Target, the cytochrome bc1 complex Rieske iron-sulfur subunit from Actinomycetes: MTLPATRRTVLLATGGAAAALTAACSNYGDSNSSSSSSEKSSAAAGRELAKTTDIPVGGGKIFADEKVVVTQPTKDDFKAFSAICTHMGCTVAKVADGTIDCPCHGSKYHIADGSVAHGPAPKPLPAEQITVAGGVIKLA

Starting nanobody (VHH), numbered sequentially along the chain: QLQLVESGGGLVQAGGSMRLSCAASRNVLILEMGWHRQAPGKQRELVAKILYDTIDYADSVKGRFTISRDNTKNTVYLQMNSLKVEDTAVYYCAAYDFQDDKTYWGQGTQVTVSS

Structure prediction before any mutation:
Amino acid sequence: MTLPATRRTVLLATGGAAAALTAACSNYGDSNSSSSSSEKSSAAAGRELAKTTDIPVGGGKIFADEKVVVTQPTKDDFKAFSAICTHMGCTVAKVADGTIDCPCHGSKYHIADGSVAHGPAPKPLPAEQITVAGGVIKLA
Amino acid sequence: QLQLVESGGGLVQAGGSMRLSCAASRNVLILEMGWHRQAPGKQRELVAKILYDTIDYADSVKGRFTISRDNTKNTVYLQMNSLKVEDTAVYYCAAYDFQDDKTYWGQGTQVTVSS
Repeated sequence: MTLPATRRTVLLATGGAAAALTAACSNYGDSNSSSSSSEKSSAAAGRELAKTTDIPVGGGKIFADEKVVVTQPTKDDFKAFSAICTHMGCTVAKVADGTIDCPCHGSKYHIADGSVAHGPAPKPLPAEQITVAGGVIKLA
Repeated sequence: QLQLVESGGGLVQAGGSMRLSCAASRNVLILEMGWHRQAPGKQRELVAKILYDTIDYADSVKGRFTISRDNTKNTVYLQMNSLKVEDTAVYYCAAYDFQDDKTYWGQGTQVTVSS
């Protein structure tokens, strides 16, 4: 006997959150919303960005199509951040002299943690999750 | 390194239209792309440039020329309308790469506007 759990799962997943929820509200309309975003993120996971040898020590490399910048602040220490400038949404275009630089209004971010080194950007670049194994860097 | 290949030039009658294309050998999304021109005996001058949503035109071409790009094809276009004899020049595609602080140039394409 097969339970129609799939139908229930789909209905509940559009929803919300109450024993019988909601999202629901959604569900009954609506908030089919949040789950989809999570699944897209998962679908991006595991894609190879680069070899570790492609990332300069004390520097980084911008992956414009993936909207990610990968840095190596010290040897074998790899970080990743959104390449989307927090000021007005330009894509960063240069990594040099310990910063990730946006060409639009002069914002710069530290390669070690994405914090603002020079405005007008109001907040850090969000971190991106990566895995590094066997000399290969992938989006997590 | 970045290679740029222009196409679309030629002879056109005054008042006519022409579209130039510039194919780049790699992604142009984070490059400042532009068109310059050089008429005989004159210095090379900016015609148009584009970086993200920011576009700049020379005053002499405003309202007649449109720069655009297709990032999926790594290609930049210059649509030239209402052409004048004074638009006769060699047109060069240019790309400024912020990472290496270099401007890369195509070999140019001739545009000749006949009266």

Structures and binding effects alike were computed rather than measured, and may be mistaken.

## Variant 1: Asp53→Tyr

Asp53→Tyr, in the binder's CDR2, greatly weakened predicted affinity relative to the starting sequence, which remained the parent. Asp53 had made no stable contact with the target, yet with tyrosine the binder could not be placed reliably. The contacts did not explain this loss.

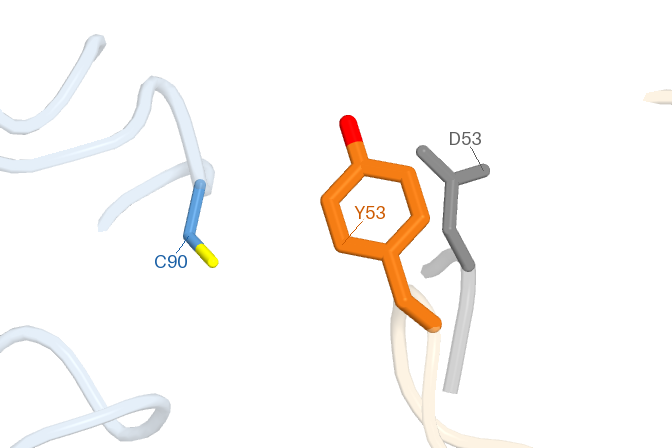
Binder Asp53→Tyr near target Cys90, with the old side chain in gray, the new one in orange and the target in blue. These views use one predicted model apiece and draw its polar contacts as dashes; a bond that most other predictions lack is treated as absent in the text.

## Variant 2: Thr54→Met

The outcome of Thr54→Met in CDR2 was a predicted gain in binding. Threonine had no lasting contact, whereas methionine packed against target Cys104 in a shifted pose. The longer, flexible, nonpolar side chain probably reached surface that threonine could not. This variant became the parent sequence.

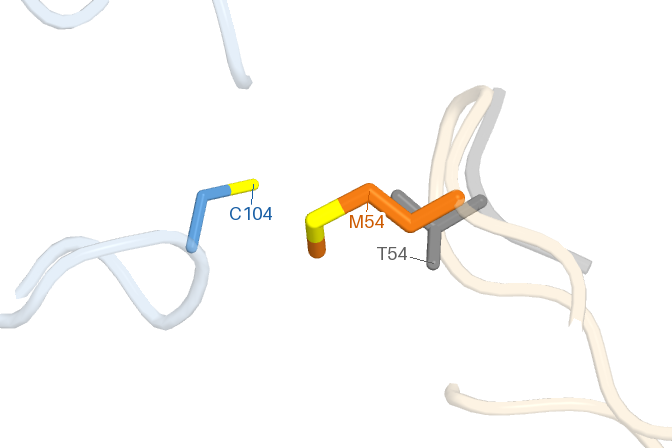
Binder Thr54→Met beside target Cys104.

## Variant 3: Tyr52→Gly

The modelled interface after Tyr52→Gly in CDR2 was far less stable than that of the parent sequence. Tyrosine had rested against target loop residues Cys90 and Cys104, and glycine gave no dependable pose. Removing the side chain presumably cost this packing and may have loosened CDR2.

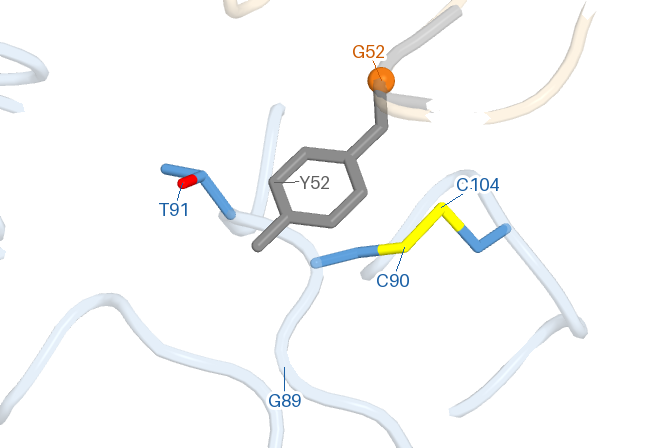
Binder Tyr52→Gly overlaid on the parent pose, with target Gly89, Cys90, Thr91 and Cys104.

## Variant 4: Tyr52→Leu

Computationally, the binder carrying Tyr52→Leu bound far less favorably than the parent sequence. No convincing complex replaced the one in which tyrosine met target Cys90 and Cys104. Hydrophobic bulk alone was apparently insufficient at this position.

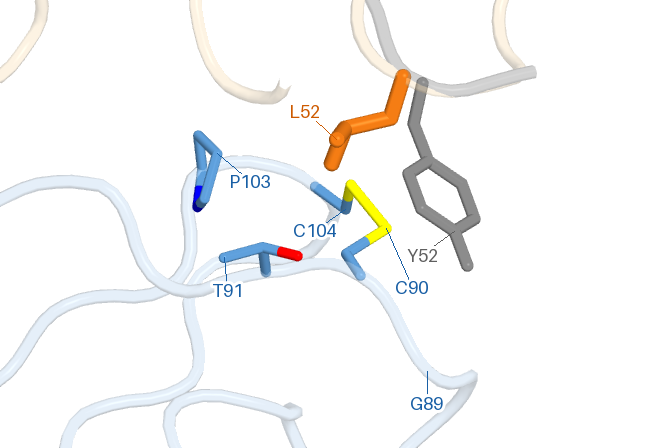
Binder Tyr52→Leu overlaid on the parent pose, with target Cys90, Thr91, Pro103 and Cys104.

## Variant 5: Phe98→Gln

Incorporating Phe98→Gln in CDR3 was predicted to reduce affinity sharply. The phenyl ring had lain against target Ala93, on a strand, and Pro103, in a loop. With glutamine the binding mode became uncertain, plausibly because a polar amide was a poor match for these nonpolar residues.

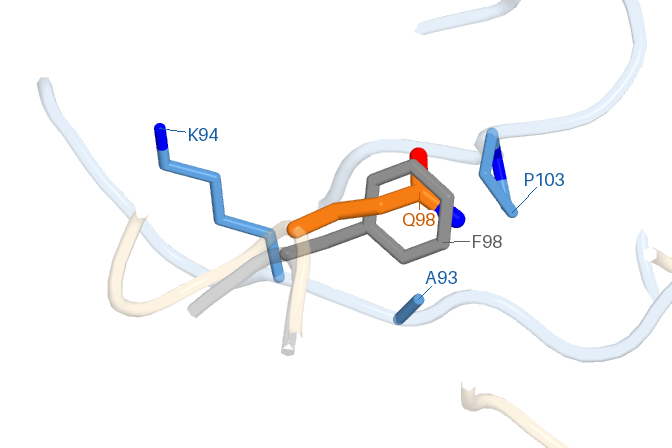
Binder Phe98→Gln overlaid on the parent pose, with target Ala93, Lys94 and Pro103.

## Variant 6: Tyr52→Met + Asp101→Ala

Tyr52→Met + Asp101→Ala greatly weakened predicted affinity. In the parent sequence, Tyr52 had touched target Cys90 and Cys104, while Asp101 in CDR3 had formed a salt bridge with target Lys94. The variant lacked both the ring and the negative charge and had no reliable pose, but the two effects could not be separated.

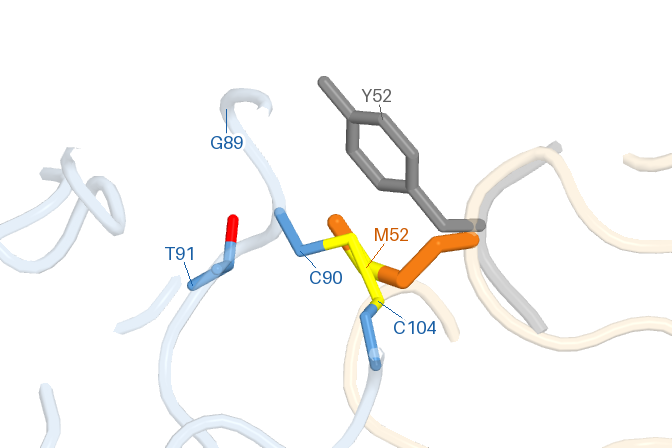
The binder's Tyr52→Met substitution overlaid on the parent pose, with target Gly89, Cys90, Thr91 and Cys104.

## Variant 7: Tyr52→Asn

The outcome of Tyr52→Asn was a large predicted gain in binding. Asparagine kept the contacts with target Cys90 and Cys104 and hydrogen-bonded to the backbone of target Thr91, a bond tyrosine had made in the starting design but not after Thr54→Met. The pose shifted, and binder Ile30 lost contact with target Ala64.

Glycine and leucine offered no polar side chain and tyrosine a bulky one, so a compact hydrogen-bonding group probably suited this target loop best. The new parent sequence carried Asn52 and Met54.

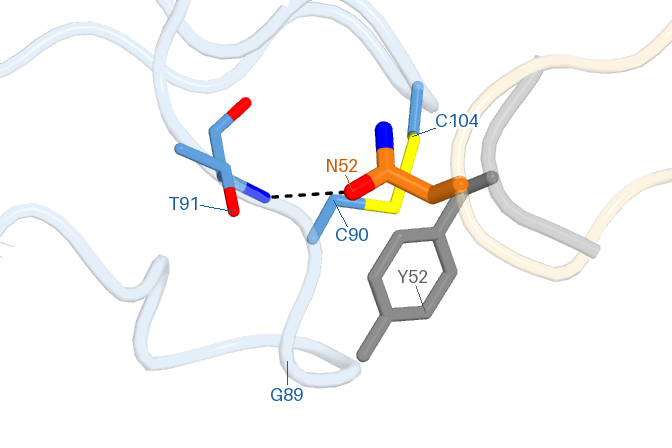
Binder Tyr52→Asn with target Gly89, Cys90, Thr91 and Cys104.

## Variant 8: Phe98→Leu + Gln99→Leu

The interface after Phe98→Leu + Gln99→Leu in CDR3 was expected to be far less stable. Phe98 had covered target Ala93 and Pro103, while Gln99 had leaned on target Lys94 and hydrogen-bonded to the backbone of target Val95. The leucines supplied neither a flat ring nor an amide, and no clear pose emerged. Either substitution could have been responsible.

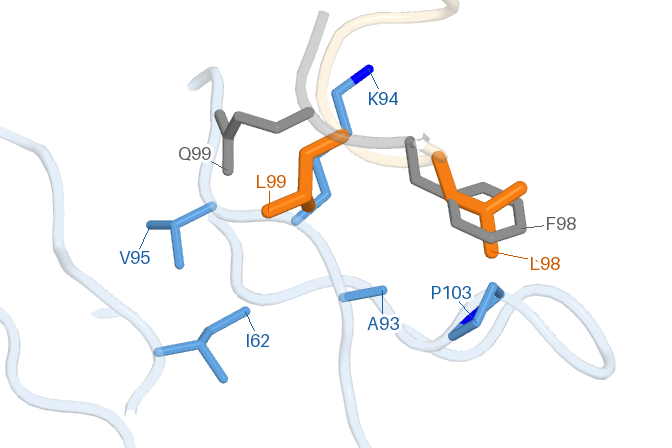
Binder Phe98→Leu + Gln99→Leu overlaid on the parent pose, with target Ala93, Lys94, Val95 and Pro103.

## Variant 9: Gln99→Gly

Computationally, the binder carrying Gln99→Gly bound much less favorably than the parent sequence. Glycine had no side chain to meet target Lys94 or the Val95 backbone, and the binder's placement became uncertain. This suggested that the glutamine mattered in its own right, although added CDR3 flexibility may also have contributed.

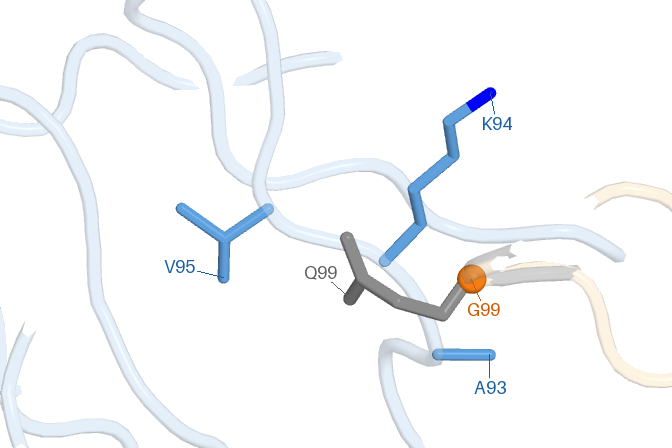
Binder Gln99→Gly overlaid on the parent pose, with target Ala93, Lys94 and Val95.

## Variant 10: Phe98→Met + Asp101→Tyr

Incorporating Phe98→Met + Asp101→Tyr was predicted to reduce affinity steeply. The binder adopted a different pose, giving up these positions' packing against target Ala93 and Pro103 and salt bridge to target Lys94. Met98 instead met target Asp97 and Gly98, while Tyr101 touched target Pro73, Thr74, Ile111 and Ala112 and hydrogen-bonded to the Pro73 backbone. The new contacts evidently did not compensate for the old.

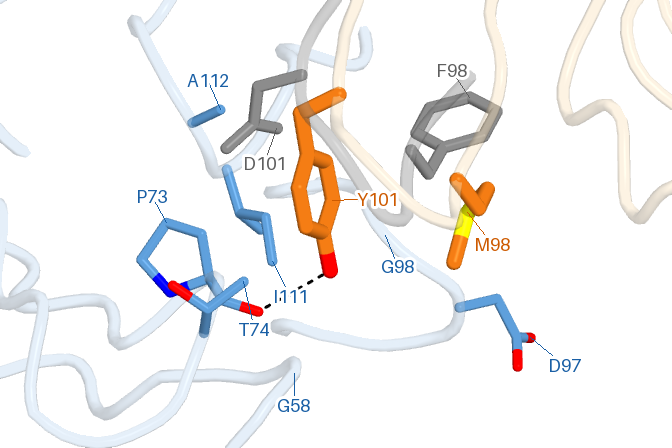
Binder Phe98→Met + Asp101→Tyr, with the parent overlaid on the new pose near target Pro73, Thr74, Asp97, Gly98, Ile111 and Ala112.

## Variant 11: Ile30→Asp

Ile30→Asp, in CDR1, severely weakened predicted affinity. Isoleucine had sat against target Ala93, and aspartate yielded no trustworthy pose. Burying a carboxylate beside a methyl group would likely have stripped it of water without offering a polar partner.

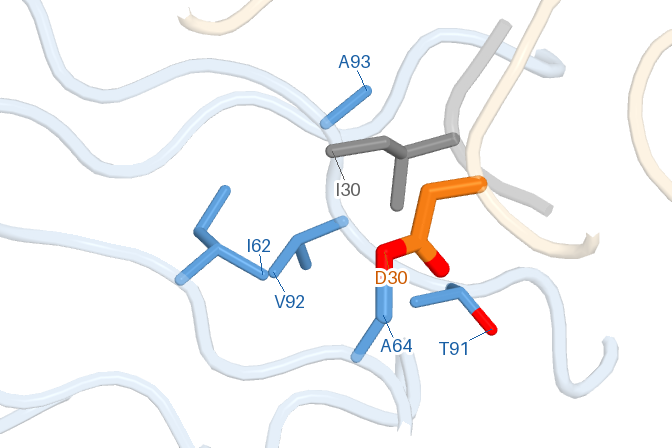
Binder Ile30→Asp with target Ile62, Ala64, Thr91, Val92 and Ala93.

## Variant 12: Ile30→Trp

The outcome of Ile30→Trp was a large predicted loss of binding. Although tryptophan could in principle have offered target Ala93 a nonpolar surface as isoleucine had, the complex was poorly defined. Its rigid double ring may have been too large for the space.

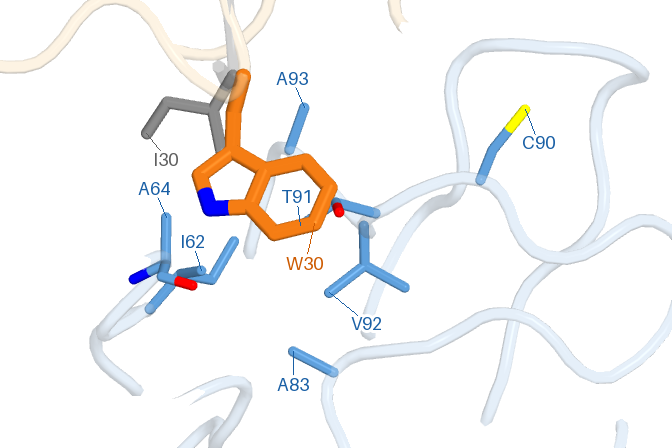
Binder Ile30→Trp overlaid on the parent pose, with target Ile62, Ala64, Thr91 and Ala93.

## Variant 13: Ile30→Gln

The modelled interface after Ile30→Gln was much less stable. Glutamine was uncharged and nearer isoleucine in size, but it too gave no reliable arrangement in place of the contact with target Ala93. Together, the three substitutions suggested that binder position 30 needed both nonpolar character and moderate size.

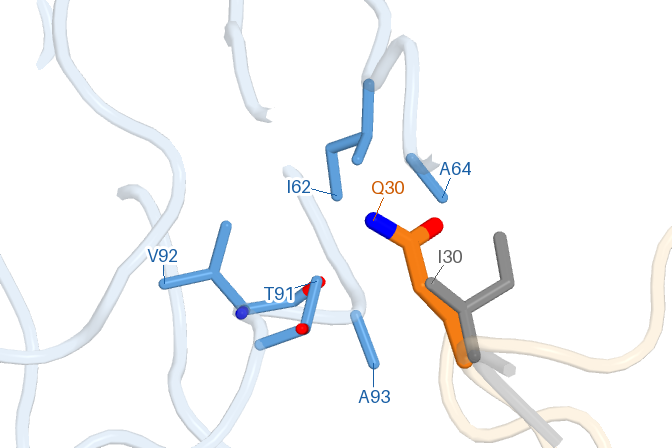
Binder Ile30→Gln overlaid on the parent pose, with target Ile62, Ala64, Thr91 and Ala93.

## Variant 14: Asn52→Tyr + Met54→Lys

Computationally, the binder carrying Asn52→Tyr + Met54→Lys bound far less favorably than the parent sequence. Tyr52 kept asparagine's contacts, including the backbone hydrogen bond, and added packing against target Thr91, while binder Ile30 regained target Ala64. However, Lys54 only grazed target Cys104, where methionine had packed, and binder Leu51 lost that residue too. Poorer coverage of Cys104 may have contributed, but so may the return of tyrosine.

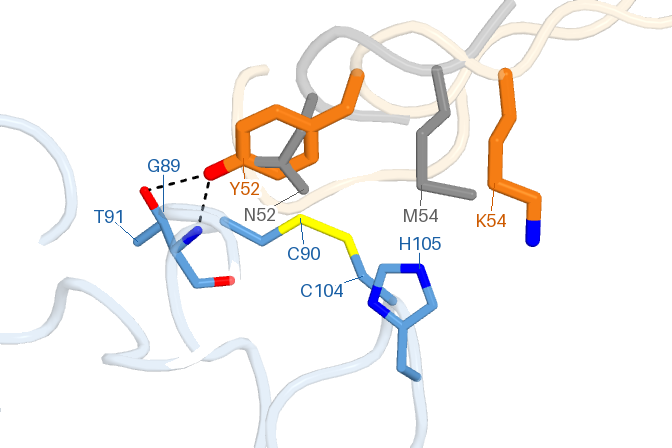
Binder Asn52→Tyr + Met54→Lys with target Cys90, Thr91, Cys104 and His105.

## Variant 15: Gln99→Arg + Asp101→Ser

Incorporating Gln99→Arg + Asp101→Ser was expected to reduce affinity greatly. Both original residues had engaged target Lys94, and Gln99 had also bonded to the target's Val95 backbone. The variant had no well-defined pose. Adding a positive charge and removing a negative one beside a lysine was plausibly unfavorable, though neither substitution was tested alone.

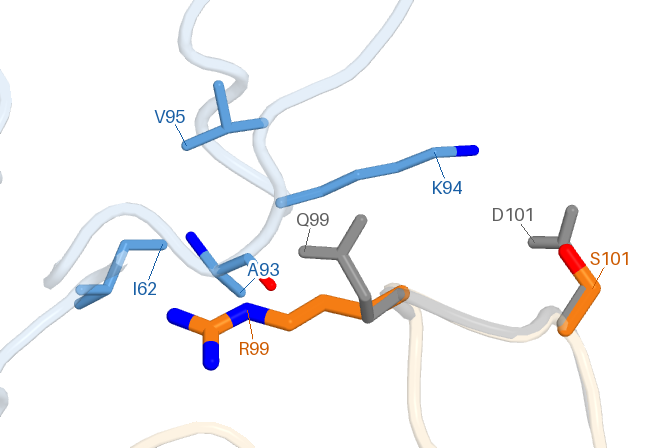
Binder Gln99→Arg + Asp101→Ser overlaid on the parent pose, with target Ala93, Lys94 and Val95.

## Variant 16: Phe98→Gln with Asn52 present

Phe98→Gln, this time made in the parent sequence carrying Asn52, again greatly weakened predicted affinity. Without the ring against target Ala93 and Pro103, the binder could not be positioned with confidence. The improvement in CDR2 had apparently not made this CDR3 contact dispensable.

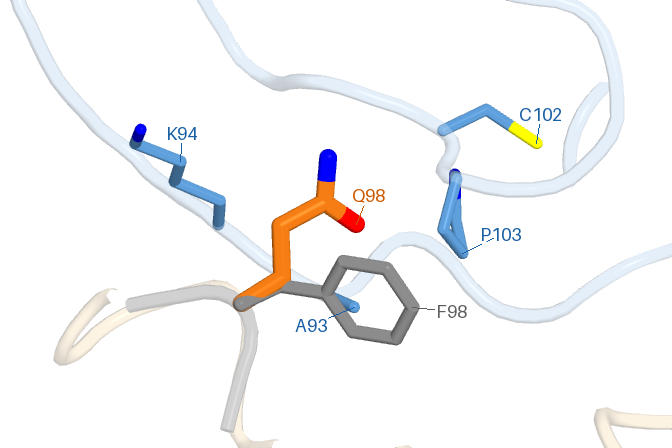
Binder Phe98→Gln overlaid on the parent pose, with target Ala93, Lys94, Cys102 and Pro103.

## Variant 17: Val28→Ile + Leu29→Ile

The outcome of Val28→Ile + Leu29→Ile in CDR1 was a predicted gain in binding. Binder position 28 made no persistent target contact before or after. Ile29 kept leucine's contact with target Ala64 and added Thr91, and in the shifted pose binder Ile30 reached target Ile62. Closer nonpolar packing was a plausible cause, although neither substitution could be credited alone. Both were carried into the parent sequence.

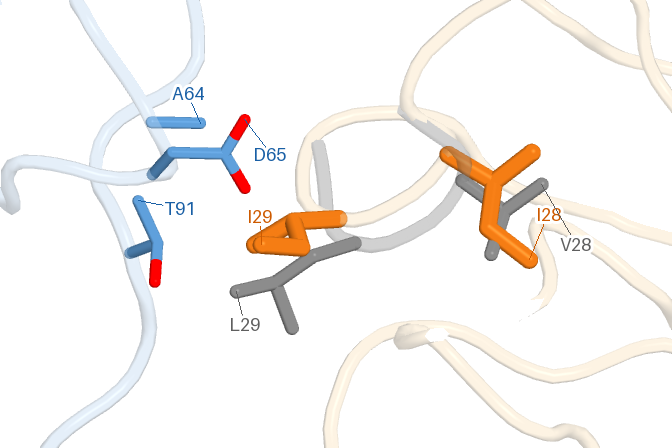
Binder Val28→Ile + Leu29→Ile, with the previous parent overlaid on the new pose near target Ala64, Asp65 and Thr91.

## Variant 18: Leu51→Met + Asn52→Tyr

The interface after Leu51→Met + Asn52→Tyr in CDR2 was predicted to be far less stable. The pose shifted, and Met51 kept leucine's contact with target Pro103 but lost Cys104. Tyr52 retained asparagine's contacts and added packing against target Thr91 and Pro103. As in variant 14, tyrosine made the backbone hydrogen bond, so that bond alone was not enough. The loss could not be assigned to either substitution, and neither was kept.

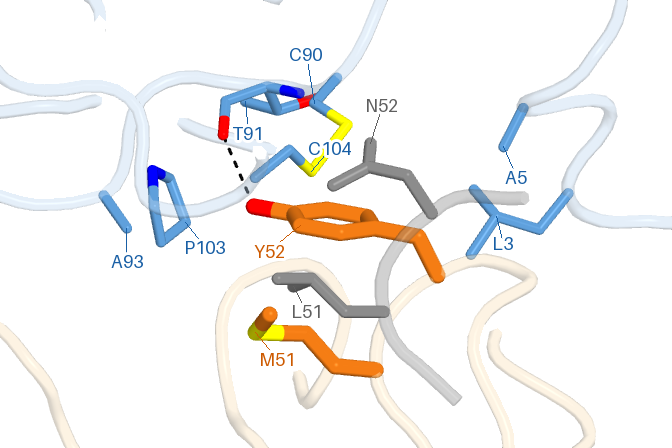
Binder Leu51→Met + Asn52→Tyr with target Cys90, Thr91, Ala93, Pro103 and Cys104.

## Final design

Variant 17 was the best overall, carrying Val28→Ile + Leu29→Ile + Tyr52→Asn + Thr54→Met. It was predicted to bind far better than the starting design, with a confidently modelled interface.

Final sequence: QLQLVESGGGLVQAGGSMRLSCAASRNIIILEMGWHRQAPGKQRELVAKILNDMIDYADSVKGRFTISRDNTKNTVYLQMNSLKVEDTAVYYCAAYDFQDDKTYWGQGTQVTVSS

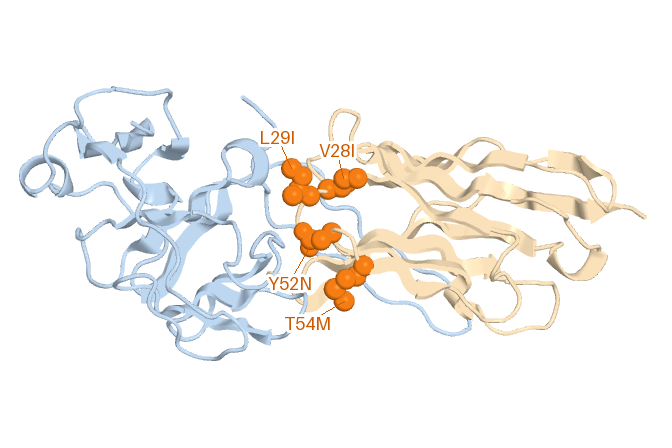
The whole final complex, with the target in pale blue, the binder in pale orange and the side chains that differ from the start as orange spheres.

## What the predictions favored

In the binder's CDR1, the predictions favored medium-sized aliphatic side chains: Ile29 against target Ala64 and Thr91, and Ile30 against target Ile62, Thr91 and Ala93. Binder Asn27 hydrogen-bonded to target Asp65 but was never varied.

In CDR2, they favored a compact amide, Asn52, at the target's Thr91 backbone, with nonpolar Leu51 and Met54 covering target Cys104. In CDR3, they favored aromatic Phe98 on target Ala93 and Pro103, and neutral, polar Gln99 at target Lys94 and Val95. The case for binder Asp101 was weaker, since it was never substituted alone and its salt bridge was not among the final contacts.

The predictions argued against charged, polar or oversized residues at binder position 30, glycine, leucine or a return to tyrosine at 52, tyrosine at 53, and removal of the ring at 98 or the amide at 99. Additional contacts did not reliably improve predicted binding, and matching each side chain's size and polarity to its patch of the target appeared to matter more.